Amino acid replacements in a minibinder against bacterial thioredoxin

The target is bacterial thioredoxin: MAQDITDASFQAEVIESSEPVLVDFWAPWCGPCRAVSPVLEEIASEHQLRVVKVNVDENQQTAAQYGVLSLPTMILFKDGVEAAKVIGAYPKKKLVAQLALGG

The starting binder is: DVDRFERRFRRLLRRFRRALRHFRVDFTDDIRRIFRKYYDAFRRAVRENPDDEELREFEFDNVRSTLKYNLRPYFDPDDLREFRRRY

All structures and outcomes here come from computer prediction, and none is measured in the laboratory.

The first variant changes binder Pro50 to Ala, and it is predicted to bind more tightly than the starting design. Position 50 lies in a loop, where neither residue keeps in contact with the target. Nearby, binder Leu55 leaves target Tyr90 and Lys94 to rest against Pro91. Removing proline's backbone constraint may let helix 3 settle differently, though the contacts do not establish a cause. Ala50 is kept in the parent sequence, the best design so far and the basis for the next comparison.

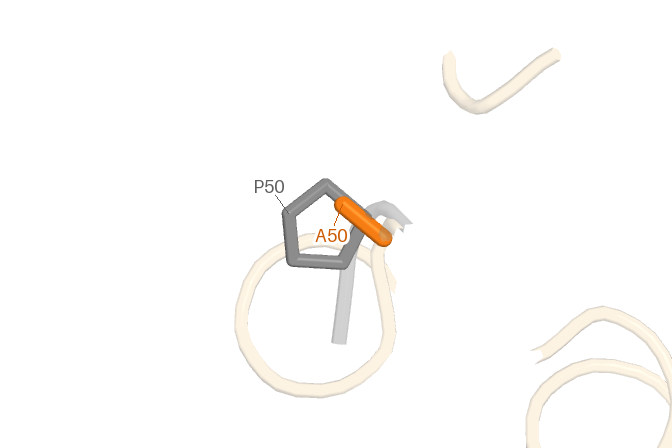
Binder Pro50 to Ala, with the old side chain gray and the new one orange; target residues, blue in close-ups, are too distant to appear here. The close-ups each come from a single predicted structure, whose polar contacts are dashed; the text counts only contacts that most of the models share.

Changing Leu55 to Asn together with Phe58 to Leu, both in binder helix 3, sends computed binding sharply down. Leu55 lies against target Pro91, which the polar Asn only grazes. Phe58 covers target Ala89, Tyr90 and Pro91, whereas Leu reaches just Pro91. Thinner nonpolar cover over this loop is a likely cause, but this variant cannot separate the two replacements. Neither is kept.

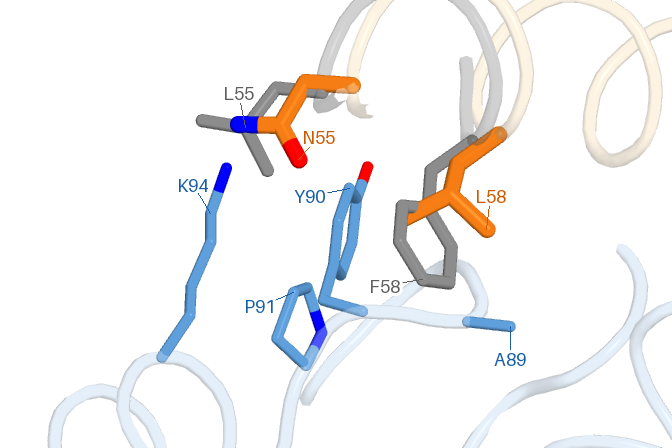
Binder Leu55 to Asn and Phe58 to Leu, beside target Ala89, Tyr90, Pro91 and Lys94.

With Ser65 to Ala in helix 3 and Arg84 to His in helix 4, the binder outperforms the parent sequence in silico. Ala65 sits against target Cys30 and Pro32, just as Ser does. His84 gives up the arginine's salt bridge to target Asp57, but stays against target Trp29 and adds a hydrogen bond to it. Either that bond or the less polar side chain at 65 could account for the gain. Both replacements join the parent sequence.

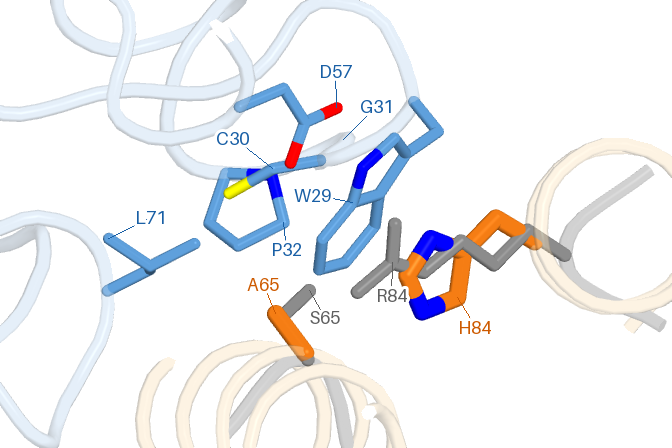
Binder Ser65 to Ala and Arg84 to His, with target Trp29, Cys30, Pro32 and Asp57.

The next variant combines Glu54 to Asp with Leu55 to Lys in binder helix 3 and is strongly disfavored by the calculation. In the parent sequence, Glu54 brushes target Pro91 and Leu55 rests on it. The variant cannot be placed reliably on the target, so its contacts are unknown. A charged lysine is plausibly a poor partner for the nonpolar proline ring, although the shorter Asp may contribute. The pair is dropped.

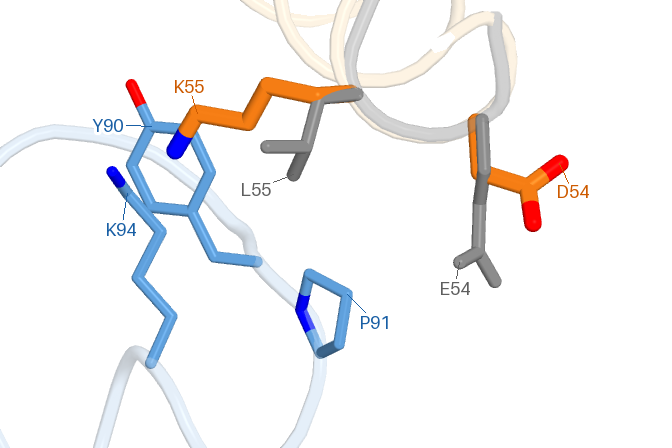
Binder Glu54 to Asp and Leu55 to Lys, overlaid on the parent pose near target Tyr90, Pro91 and Lys94.

Binder Thr66 to Ile, in helix 3, gives a variant predicted to bind more weakly. Both side chains touch target Ser70, but only Thr hydrogen bonds to the backbone of target Leu71. Elsewhere, binder Lys68 gains a hydrogen bond to the backbone of target Trp29, while binder Ala65 loses touch with target Cys30. Ile shares threonine's branched shape but has no hydroxyl, which suggests that the polar group matters here. Thr66 stays.

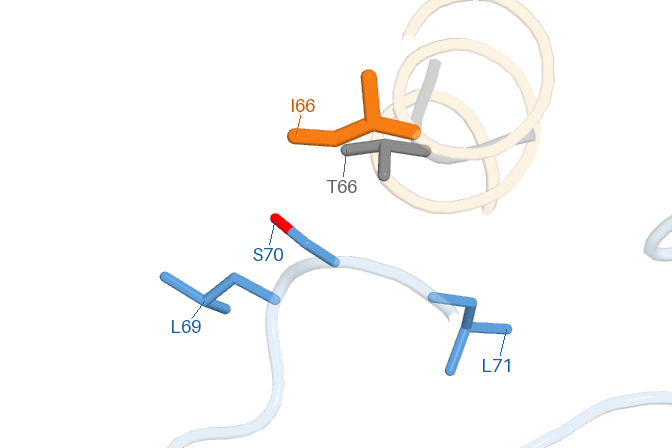
Binder Thr66 to Ile, facing target Leu69, Ser70 and Leu71.

Changing binder Asn62 to Tyr makes the design far inferior by the score. From helix 3, Asn62 nestles against target Gly88 and hydrogen bonds to the backbone of Ala89. With Tyr, the prediction finds no trustworthy arrangement of the complex. A small amide suits a close approach to exposed backbone, and a bulky ring probably cannot reproduce that geometry. Asn62 is retained.

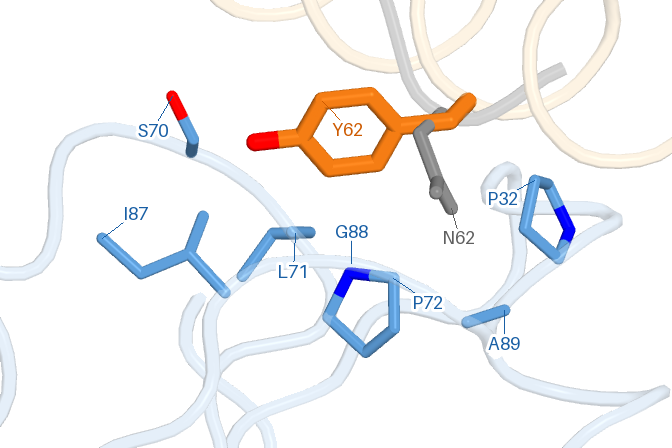
Binder Asn62 to Tyr, among target residues including Pro32, Leu71, Gly88 and Ala89.

A variant carrying binder Phe58 to Lys and Asn62 to Pro underperforms by a wide margin in silico. Its position on the target is uncertain, leaving no new contacts to read. The original residues both engage the target stretch from Gly88 to Pro91. Lys puts a charge in place of an aromatic face, while Pro lacks the side-chain amide and may distort helix 3. Either could be damaging, and neither is carried forward.

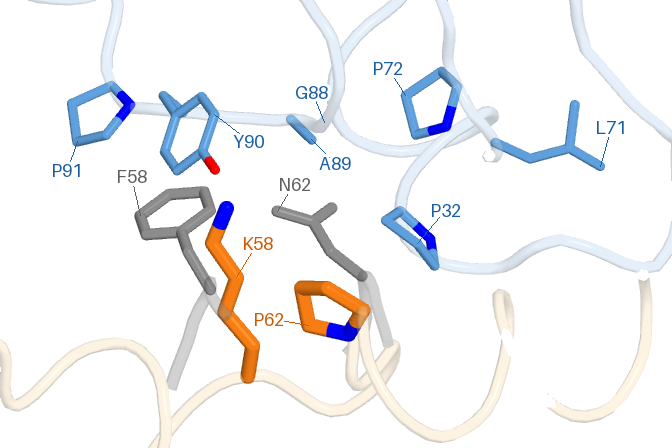
Binder Phe58 to Lys and Asn62 to Pro, overlaid on the parent pose near target Gly88, Ala89, Tyr90 and Pro91.

On its own, binder Phe58 to Leu leaves computed binding about the same. Leu lets go of target Ala89 but still meets Tyr90 and Pro91, so an aromatic ring appears dispensable here. This points to Asn55, or its combination with Leu58, as the source of the earlier large loss, although the parent sequence has changed since then. With no gain from Leu, Phe58 remains.

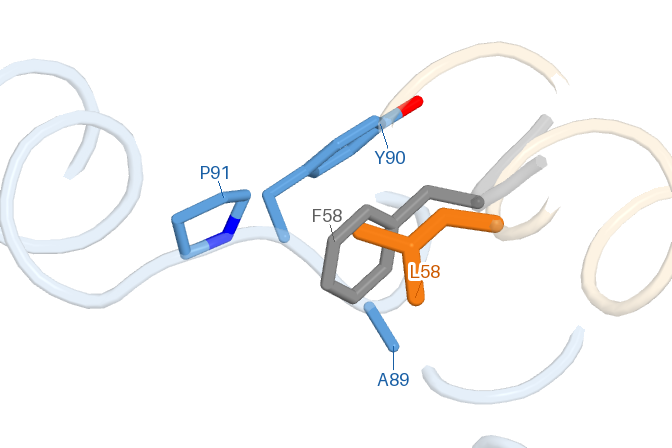
Binder Phe58 to Leu, beside target Ala89, Tyr90 and Pro91.

Binder Tyr69 to Asn in helix 3, paired with His84 to Val in helix 4, is predicted to bind much more weakly. Tyr69 spans a broad hydrophobic patch formed by target Trp29, Val56, Leu69 and Leu71, and His84 also holds Trp29. The variant yields no dependable model of the complex. Asn is probably too small and polar to cover that patch, and the Val side chain cannot hydrogen bond, but their shares of the loss are unknown. Both are discarded.

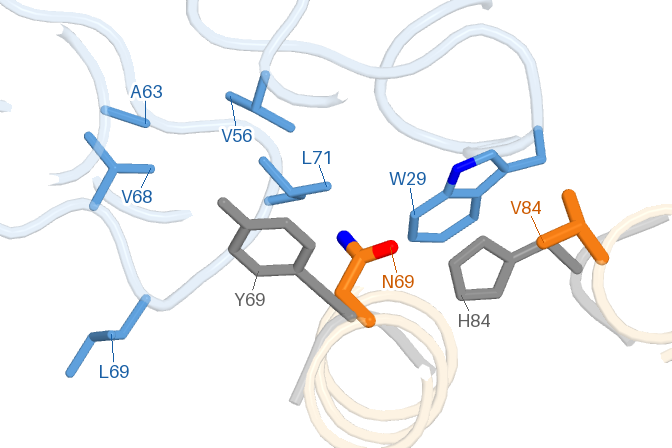
Binder Tyr69 to Asn and His84 to Val, overlaid on the parent pose near target Trp29, Val56, Leu69 and Leu71.

Returning binder Ala65 to Ser produces a variant essentially level with the parent sequence by the score. Either small residue fits against target Cys30 and Pro32. Because this undoes half of the earlier double replacement at no clear cost, Arg84 to His probably supplies most of that gain. The parent sequence keeps Ala65.

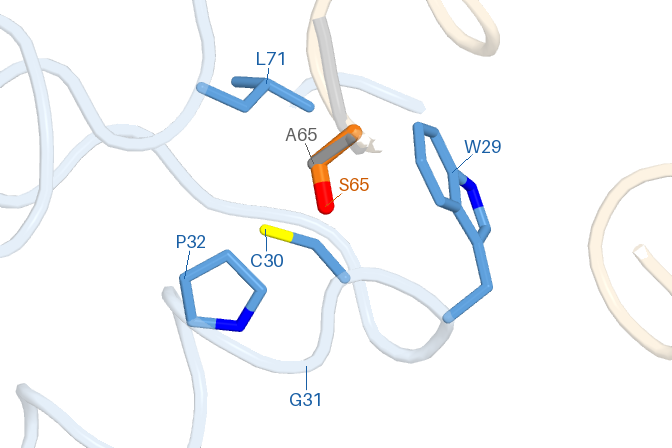
Binder Ala65 to Ser, with target Trp29, Cys30, Gly31, Pro32 and Leu71.

At the same binder position, Ala65 to Lys is heavily disfavored by the calculation. The close fit of Ala against target Cys30 and Pro32 gives way to a complex that cannot be modelled with confidence. Since Ala and Ser are both tolerated, the likely problem is too little room for a long, charged side chain. Lys is not adopted.

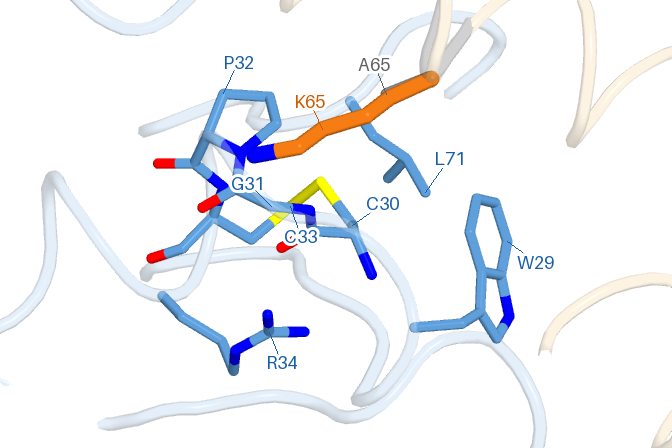
Binder Ala65 to Lys, overlaid on the parent pose near target Cys30, Pro32, Cys33 and Arg34.

When the binder takes Lys68 to Gly in helix 3 and His84 to Tyr, computed binding goes down. Both original residues lean on target Trp29. Gly68 scarcely reaches it, and Tyr84 keeps the contact without the hydrogen bond. Binder Ala65 also parts from target Cys30. A looser hold on the tryptophan may explain the decline, perhaps along with glycine's tendency to destabilize helices. The parent sequence is unchanged.

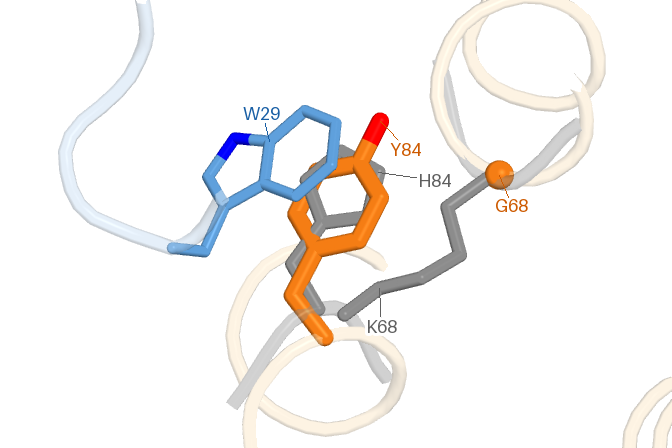
Binder Lys68 to Gly and His84 to Tyr, around target Trp29.

Combining binder Phe58 to Leu with Asn62 to His gives a design markedly inferior by the score. His62 still touches target Gly88 but lacks the hydrogen bond to the Ala89 backbone, and Leu58 retains only target Pro91. The binder shifts on the target, and its Glu59 no longer lies against target Tyr90. As Leu58 alone is tolerated, His62 is the likelier cause, possibly aggravated by the pairing. Neither replacement is kept.

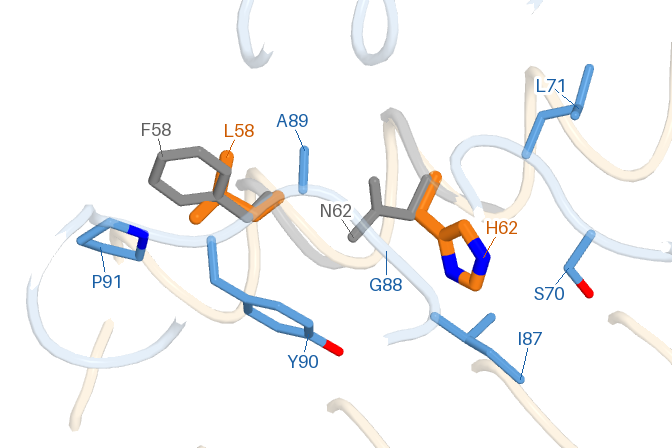
Binder Phe58 to Leu and Asn62 to His, with target Gly88, Ala89, Tyr90 and Pro91.

The variant with binder Lys68 to Tyr and His84 to Ser underperforms in silico. Tyr68 preserves the contact with target Trp29, but the short Ser84 only skims that residue and makes no hydrogen bond to it. Binder Ala65 loses target Cys30. There are gains too: binder Tyr69 hydrogen bonds to the backbone of target Val68, and binder Arg72 meets target Trp29 and forms a salt bridge with Asp57. These apparently fail to make up for what is lost, and the parent sequence stands.

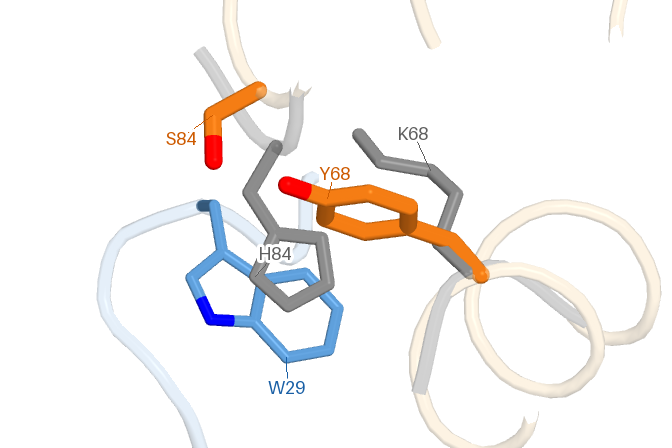
Binder Lys68 to Tyr and His84 to Ser, beside target Trp29.

Binder Arg64 to Lys with His84 to Gln is predicted to bind about as tightly as the parent sequence. Position 64, in helix 3, has no lasting target contact with either residue. Gln84 both rests against target Trp29 and hydrogen bonds to it, as His does, suggesting that this interaction matters more than the histidine ring itself. The replacements are not carried forward.

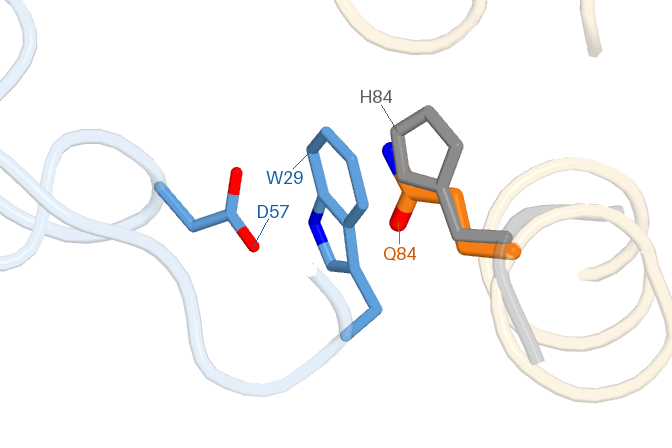
Binder His84 to Gln, with target Trp29 and Asp57.

Changing Phe58 to Met and Asn70 to Leu, both in binder helix 3, is neither favored nor disfavored by the calculation. Met58 loses target Ala89 but keeps Tyr90 and Pro91, much as Leu does alone. Leu70 trades a hydrogen bond to the backbone of target Leu69 for nonpolar contact with the same residue. Both positions seem adaptable, although opposing effects could be cancelling. The parent sequence is retained.

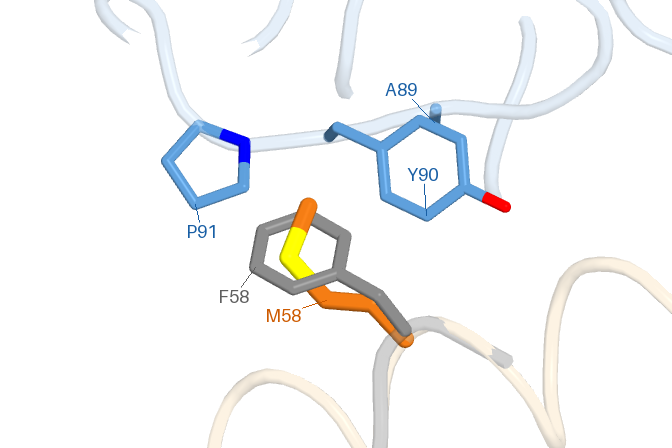
Binder Phe58 to Met, beside target Ala89, Tyr90 and Pro91.

The best design overall carries Pro50 to Ala, Ser65 to Ala and Arg84 to His. It is predicted to bind far more tightly than the starting binder, and its interface is modelled with confidence.

Its sequence is: DVDRFERRFRRLLRRFRRALRHFRVDFTDDIRRIFRKYYDAFRRAVRENADDEELREFEFDNVRATLKYNLRPYFDPDDLREFHRRY

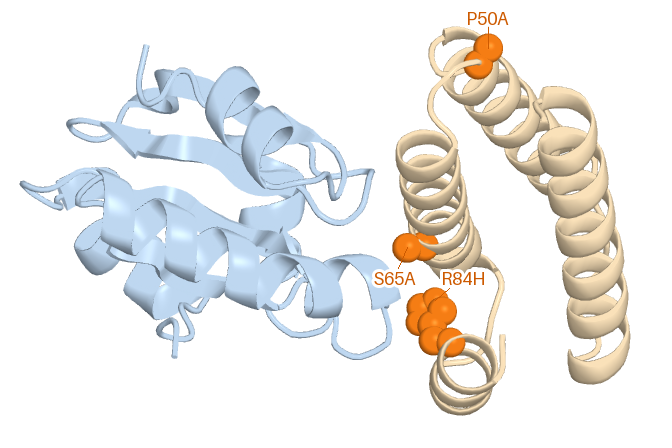
The whole final complex, with the target pale blue, the binder pale orange, and the changed binder side chains Ala50, Ala65 and His84 as orange spheres.

Against this thioredoxin, the predictions favor a binder whose helix 3 offers compact polar side chains to the backbone of the target's loops. Binder Asn62 bonds to target Ala89 and binder Thr66 to target Leu71, and every variant replacing either fares worse. Between them, binder position 65 calls for a small residue, Ala or Ser, against target Cys30 and Pro32.

Hydrophobic contact is favored on both sides of this center. Near target Tyr90 and Pro91, that means Leu at binder position 55 and Phe, Leu or Met at 58, with Ala preferred to Pro at loop position 50. On the other side, binder Tyr69 covers the patch around target Trp29 and binder Lys68 flanks the tryptophan, though neither is tested alone. Binder position 84 does best with a side chain that both touches Trp29 and hydrogen bonds to it, as His and Gln do, while position 70 appears to accept Asn or Leu.

The predictions disfavor bulky rings at binder position 62, a long charged residue at 65 and loss of the hydroxyl at 66. On the less certain evidence of paired replacements, they also discourage polar or charged residues at 55 and 58, proline at 62, and small side chains at 68, 69 or 84 that would leave target Trp29 less covered.